# Side-chain replacements in a nanobody against a PqqD family protein

The nanobody covered a β-strand, its flanking loops and one face of a neighbouring helix on the target, a PqqD family protein from the Terrabacteria group. This surface combined exposed backbone with nonpolar and charged side chains. All structures and effects on binding described here were computed, not measured, and may be mistaken.

Target sequence: MRVKQGFVMREVAGVGVVIATGEASKAFHGMIKLNDTGQLIWRGLEEDLSVDEIVERMVSTYDVDPETARADVEEFLAKAREANLLDE

Starting nanobody: QVQLQESGGGLVQAGGSLRLSCTVSGRDASKLDLGWFRQAAGKGREFVAAMTAGGSMLYHTDSVKGRFTISKDSAKNTMYLQMNSLKPEDTAVYYCAHIINLRGVGRPENYANWGQGTQVTVSS

Folding the sequences together gives this model.
Amino acid sequence: MRVKQGFVMREVAGVGVVIATGEASKAFHGMIKLNDTGQLIWRGLEEDLSVDEIVERMVSTYDVDPETARADVEEFLAKAREANLLDE
Amino acid sequence: QVQLQESGGGLVQAGGSLRLSCTVSGRDASKLDLGWFRQAAGKGREFVAAMTAGGSMLYHTDSVKGRFTISKDSAKNTMYLQMNSLKPEDTAVYYCAHIINLRGVGRPENYANWGQGTQVTVSS
């Protein structure tokens, strides 16, 4: 599971902003700002990490239990999939 | 069922700020994907901003880049649109609505439970 080609994240003033480039820009007109957890998940997808690996990063980065971290990751992925941002 | 009510509109000078509120009843706003549209006189509804239920993704149209911020206060069951550096072209009726399909966040047909709207007028 990975982010679709043409969607890239840039850090702008400490905030992750997803921008559509190339062919992806034809389907999307605007920008998506990601909160801290969203940025961490997006980075993991760019690195081709598994869900388990992303969850481990969340636990090591935040004071959060693994079940809460997994729920957050899965919710982000469900929203990203629904928004057509993922390559499946 | 879910009901949405906008408030906070008014008359403001160019360069000024307003904060719009979208109060949610019937459901928990923290569980809803919500968005803002606006409609200027004689035009169709234009997408402004949206946010996912958990707040992990915030969408903004290019024309409000850097000037508008969308947020949510779960304790008050309310979504906000903070509008800064307002311009006369921001004059419109602003609506909030529930997003039912994130694949087309900029398309009004992917929204439901529209509020009544609140008028924002920006004078020069």
């Amino acid at each position: 599971m990975r982010v679709k080609q043409g969607f890239v994240m840039r850090e702008v003033a400490g905030v992750g902003v997803v921008i559509a480039t190339g062919e992806a820009s034809k389907a999307f007109h605007g920008m998506i700002k990601l909160n801290d957890t969203g940025q961490l998940i997006w980075r993991g997808l760019e690195e081709d990490l598994s869900v388990d690996e992303i969850v481990e990063r969340m636990v090591s980065t935040y004071d959060v239990d693994p079940e809460t971290a997994r729920a957050d990751v899965e919710e982000f992925l469900a929203k990203a999939r629904e928004a057509n941002l993922l390559d499946e | 069922q879910v009901q949405l009510q906008e408030s906070g509109g008014g008359l403001v000078q160019a360069g000024g700020s307003l904060r719009l509120s979208c109060t949610v009843s019937g459901r928990d706003a923290s569980k809803l994907d919500l968005g803002w549209f606006r409609q200027a006189a004689g035009k169709g509804r234009e997408f402004v901003a949206a946010m996912t239920a958990g707040g992990s993704m915030l969408y903004h149209t290019d024309s409000v880049k850097g000037r508008f911020t969308i947020s949510k206060d779960s304790a008050k069951n309310t979504m906000y649109l903070q509008m800064n550096s307002l311009k006369p072209e921001d004059t419109a009726v602003y609506y909030c609505a529930h997003i039912i399909n994130l694949r087309g966040v900029g398309r009004p047909e992917n929204y439901a439970n529209w509020g009544q709207g609140t008028q924002v007028t920006v004078s020069s």

Residues are numbered sequentially along each chain, not by an antibody scheme. In the starting model, binder S56, L58 and H60, in CDR2 and the adjoining framework, formed backbone hydrogen bonds with target N35, K33 and M31, respectively. Between them, binder M57 and Y59 rested on a largely nonpolar patch. At the helix, binder D33 formed a salt bridge with target K79, and CDR3 lay against target residues from K79 to N84. This design was the first running best.

(1) S56K+R103H was predicted to destabilize the complex strongly. Binder S56 in CDR2 had lain against target F76, and binder R103 in CDR3 against target N84. The variant could not be placed reliably, so its contacts were unknown. A long, charged lysine may have fitted poorly so close to the paired backbones, but its effect could not be separated from that of the histidine.

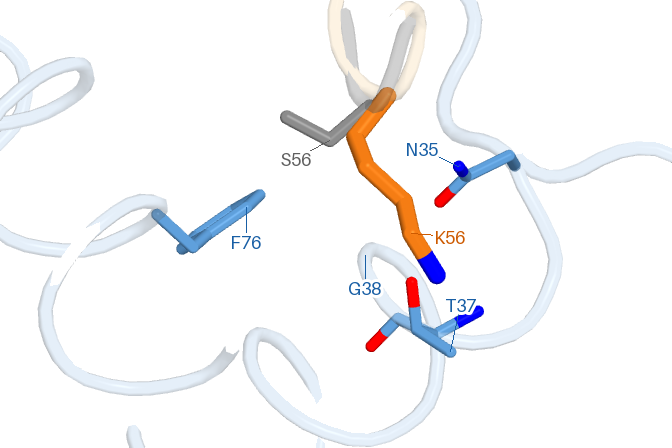
S56K, laid onto the earlier pose, near target N35, T37, G38 and F76, with the old side chain gray, the new one orange and target residues blue. In every panel, a dashed line is a polar contact in that particular model; a bond that most other predictions lack is treated as absent in the text.

(2) S56G+N101Y was also predicted to destabilize the complex, and gave no dependable binding geometry. Glycine removed the binder side chain that had touched target F76 and may have loosened the CDR2 backbone. In CDR3, a bulky tyrosine replaced an asparagine that had only grazed target E82. Either replacement could have been responsible.

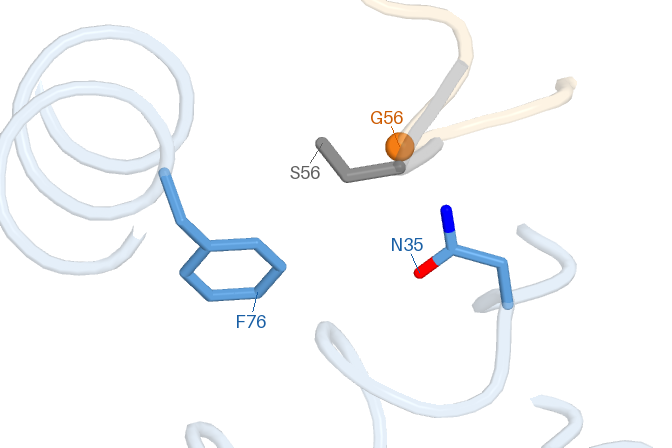
S56G beside target N35 and F76.

(3) D33N alone produced a large predicted destabilization. The aspartate, in binder CDR1, had formed the salt bridge with target K79 while also sitting near the like-charged target E82. Asparagine kept its approximate shape but removed the charge. Although the new arrangement was uncertain, the result suggested that attraction to the lysine outweighed any repulsion from the glutamate.

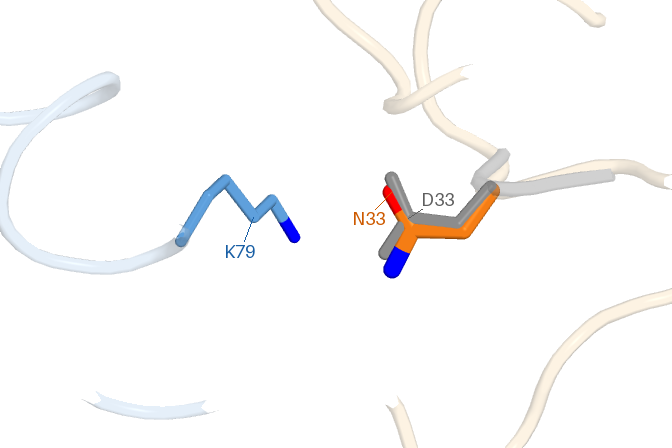
D33N beside target K79.

(4) With G55N+S56L+L102H, the complex was predicted to be much less stable. Binder G55 and S56 had both hydrogen-bonded to target N35 through their backbones, while binder L102 had covered target K79, E82 and A83. No trustworthy pose emerged. Larger side chains may have crowded the CDR2 turn, and the more polar histidine may have suited the helix face less well than leucine.

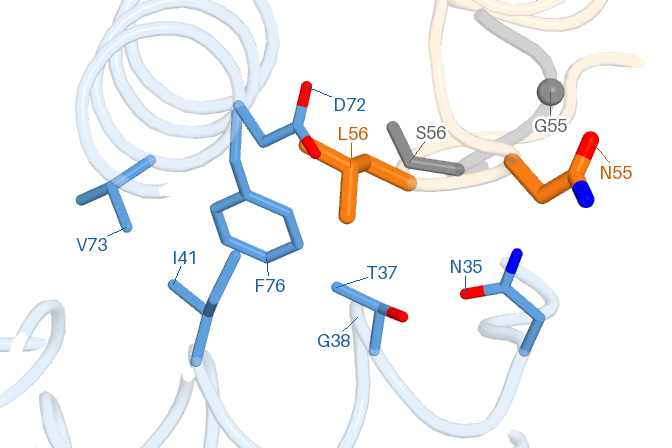
G55N+S56L among target residues including N35, G38, D72 and F76.

(5) G55S+L102E was predicted to destabilize the complex greatly, leaving the binder's position unresolved. Glutamate put a negative charge where binder L102 had touched target E82 and A83, making both repulsion and lost nonpolar contact plausible. Serine may also have hindered the binder turn beside target N35, since glycine allows backbone angles that other residues adopt poorly.

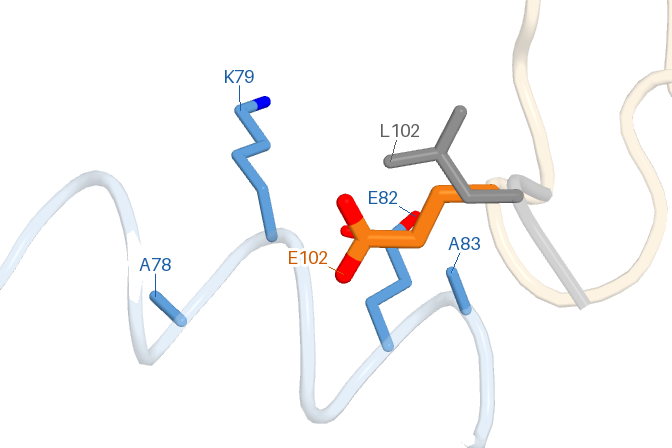
L102E, laid onto the earlier pose, near target A78, K79, E82 and A83.

(6) A large destabilization was likewise predicted for D33N+L58P+Y59F, whose contacts could not be assigned. D33N had already been costly alone. Proline additionally lacks an amide hydrogen, so it probably disturbed the backbone pairing between binder position 58 and target K33. Phenylalanine retained the ring that binder Y59 had set against target F28 and I32, and its own effect remained unknown.

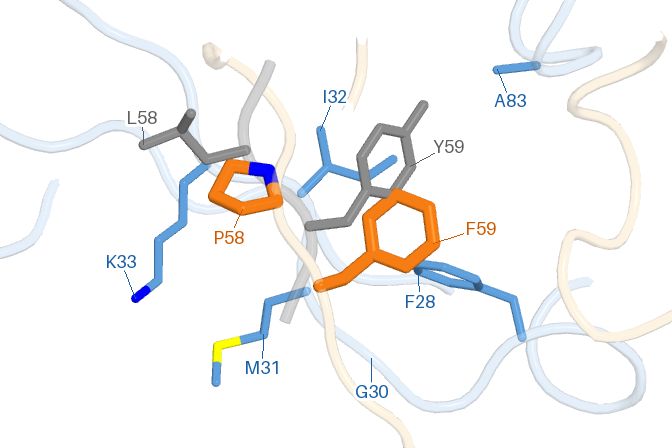
L58P+Y59F with target residues including F28, M31, I32 and K33.

(7) R103K left the predicted stability essentially unchanged. The binder arginine had touched target N84, whereas the lysine made a backbone-to-backbone hydrogen bond with target E82. Both side chains are long and positively charged, and they appeared about equally suited to this end of the helix. The starting design remained the running best.

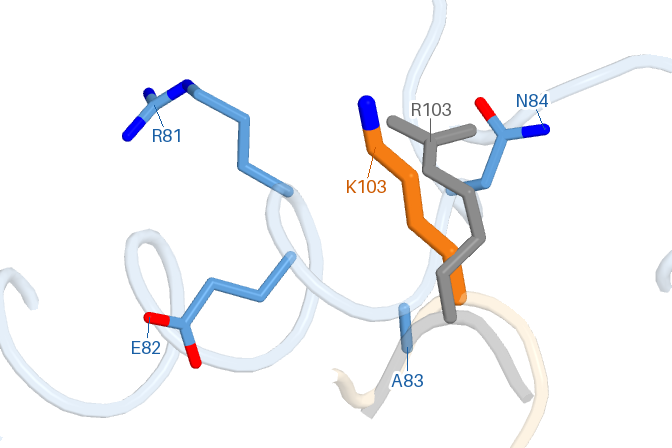
R103K beside target R81, E82, A83 and N84.

(8) L58W+L102H+R103L was predicted to destabilize the complex severely. It placed a large ring in the CDR2 segment paired with target K33 and altered both CDR3 residues that had rested on the helix and its end. Without a reliable model of the bound variant, crowding at the strand could not be distinguished from poorer packing at the helix.

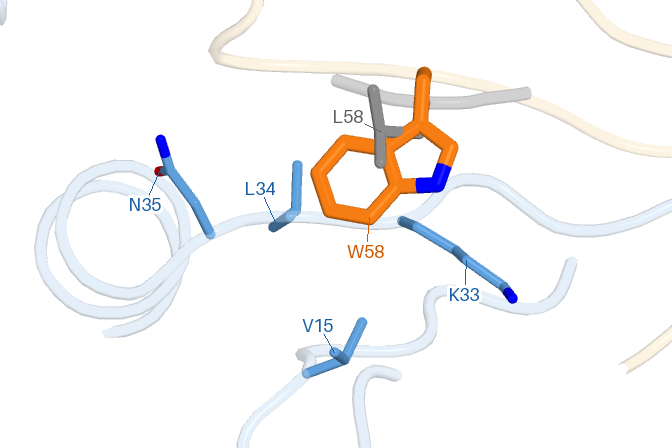
L58W near target V15, K33, L34 and N35.

(9) G54N+L58Q was predicted to stabilize the complex strongly and became the running best. In CDR2, G54 had only brushed target N35, whereas N54 reached target E75 on the helix. Binder Q58 kept the backbone bond to target K33, and its polar side chain may have suited that lysine's surroundings better than leucine. Binder H60 also gained contact with target K33, and binder D33 no longer lay close to target E82. Neither replacement was tested alone, so the gain belonged to the pair.

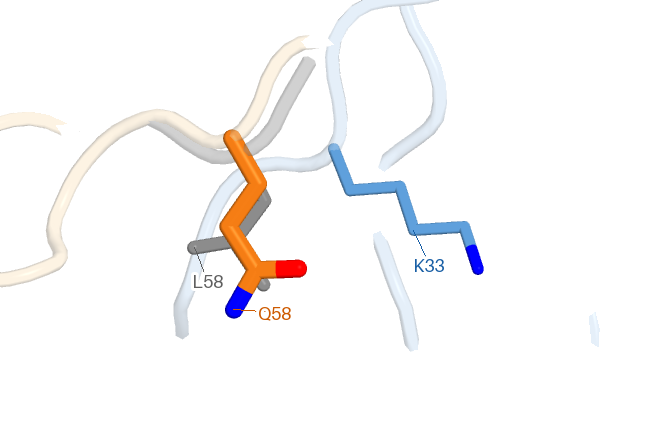
L58Q beside target K33.

(10) L102W gave a further predicted stabilization and was carried forward. Like the leucine before it, the CDR3 tryptophan lay against target K79, E82 and A83, with a backbone hydrogen bond to that glutamate. Its broad ring probably covered the alanine and the hydrocarbon portions of the charged side chains more fully. Elsewhere, binder D62 gained contact with target G30, and binder D33 came near the like-charged target E75. Binder S56, M57 and R103 lost contact with target F76, A80 and N84, respectively.

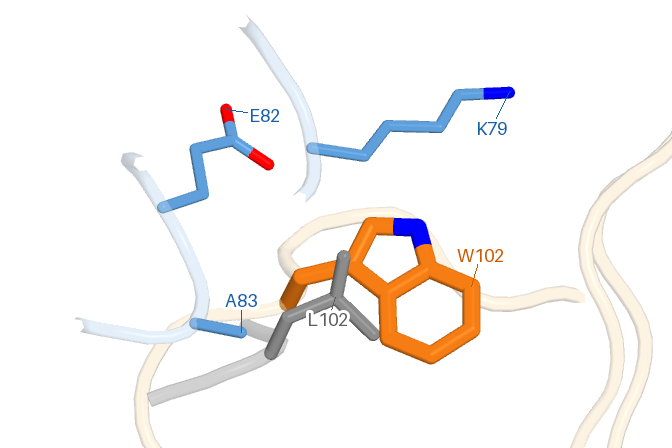
L102W with target K79, E82 and A83.

(11) Relative to this running best, Q58L+N101A+W102D was predicted to destabilize the complex sharply. The variant undid the earlier replacement opposite target K33, shortened the marginal binder N101, and exchanged the tryptophan for a small acid beside target E82. It had no well-defined pose. As with L102E, lost packing and charge repulsion offered a likely explanation, though position 102 was again not isolated.

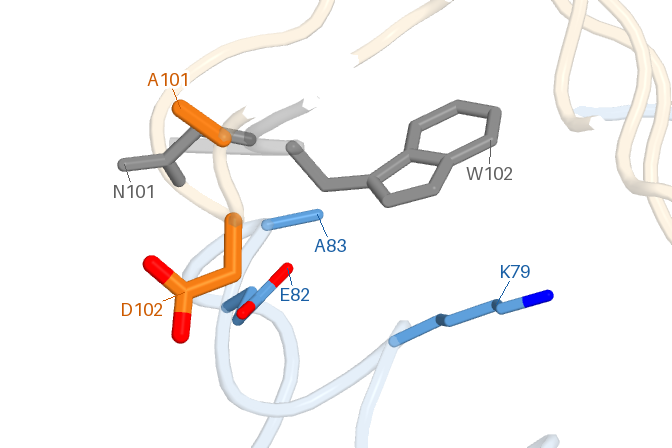
N101A+W102D, laid onto the earlier pose, near target K79, E82 and A83.

(12) K31S+S56A+I99V was predicted to stabilize the complex greatly, and all three replacements entered the running best. Binder A56 kept the backbone bond to target N35 and regained contact with target F76, where a small nonpolar side chain plausibly fitted well. Binder M57 and Y59 both gained contact with target L85, and binder D33 was no longer near target E75. Binder positions 31 in CDR1 and 99 in CDR3 made no consistent target contact before or after, but could have contributed by shaping the loops.

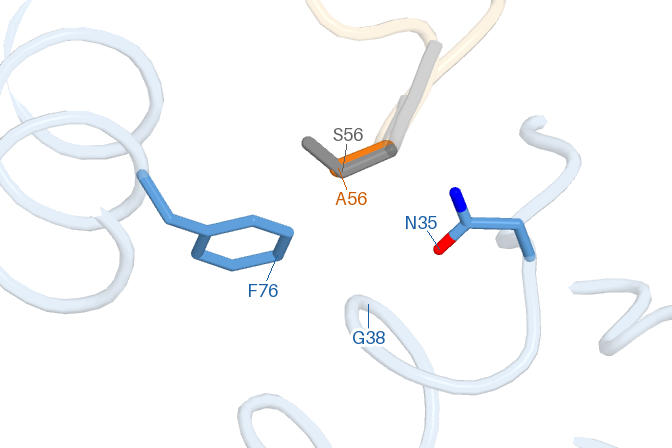
S56A beside target N35, G38 and F76.

(13) D33W caused a large predicted destabilization. In the running best, binder D33 had both packed against target K79 and paired with its charge. Tryptophan can lie along a lysine, but it offers no negative charge and needs much more room. No convincing pose was found, and the outcome agreed with the need for an acid inferred from D33N.

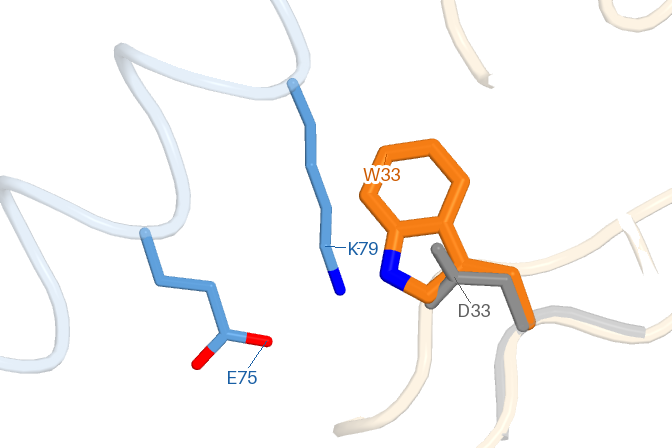
D33W, laid onto the earlier pose, near target E75 and K79.

(14) The complex was predicted to be far less stable with G55R+Y59H+R103W, and its geometry was uncertain. Arginine added bulk to the binder turn beside target N35. Histidine offered a smaller, more polar ring where binder Y59 had met target F28, I32 and L85. Tryptophan removed a positive binder charge next to target E82. Any of these could have contributed.

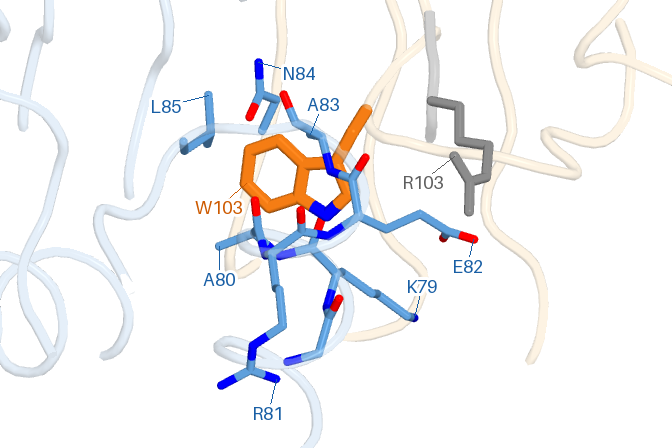
R103W, laid onto the earlier pose, with target residues A78 through L85.

(15) G55E+Q58N+R103H was predicted to destabilize the complex strongly. Binder E55 lost the glycine's hydrogen bond to target N35, while binder N58 kept its backbone bond to target K33 and binder H103 made one to target E82. Binder M57 lost contact with target I32 and L85 and met target K79 instead, and binder Y59 also left target L85. A new hydrogen bond from binder D62 to target G30 evidently did not compensate. The pattern suggested that CDR2 had become less well seated on the nonpolar patch.

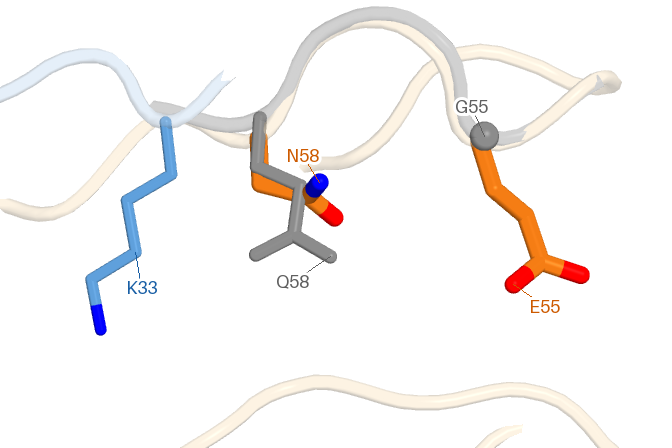
G55E+Q58N with target K33.

(16) For D33F, the prediction was again a large destabilization, with no reliable placement of the binder. Phenylalanine could not form the salt bridge with target K79. Because a similarly sized amide and two aromatic residues had all fared badly at this CDR1 position, loss of charge was the simplest shared explanation.

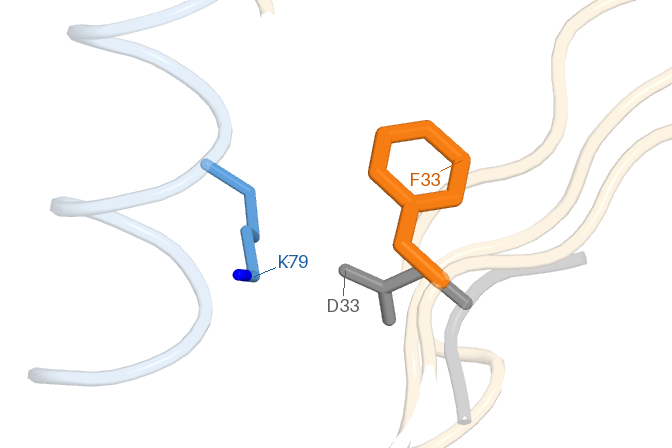
D33F beside target K79.

The best design overall was variant 12, which carried K31S+G54N+S56A+L58Q+I99V+L102W relative to the start. Its interface was modelled with confidence, and its complex was predicted to be far more stable than the starting one.

Final nanobody: QVQLQESGGGLVQAGGSLRLSCTVSGRDASSLDLGWFRQAAGKGREFVAAMTANGAMQYHTDSVKGRFTISKDSAKNTMYLQMNSLKPEDTAVYYCAHVINWRGVGRPENYANWGQGTQVTVSS

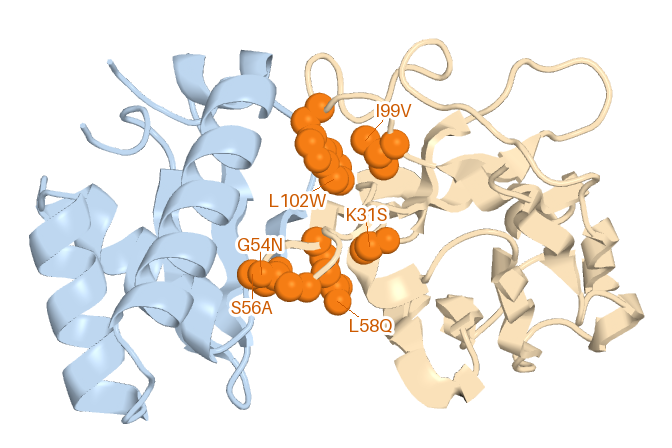
The final complex, with the target pale blue, the binder pale orange and side chains that differ from the start as orange spheres.

Taken together, the predictions favored a binder that paired its backbone at positions 56, 58 and 60 with target N35, K33 and M31. Binder M57 and Y59 supplied nonpolar side chains to the patch formed by target F28, I32, L34, F76 and L85. The preferred CDR2 had glycine at 55, a small alanine at 56, asparagine at 54 and glutamine at 58, although these preferences all came from combined replacements. Single replacements gave clearer evidence at the helix. They favored a negatively charged aspartate at binder position 33, opposite target K79, and a broad tryptophan at binder position 102, over target K79, E82 and A83. Binder position 103 accepted arginine or lysine. The predictions argued most directly against neutral residues at binder position 33 and, less conclusively, against larger side chains at 55 and 56, proline in the paired strand, and acids or histidine at 102.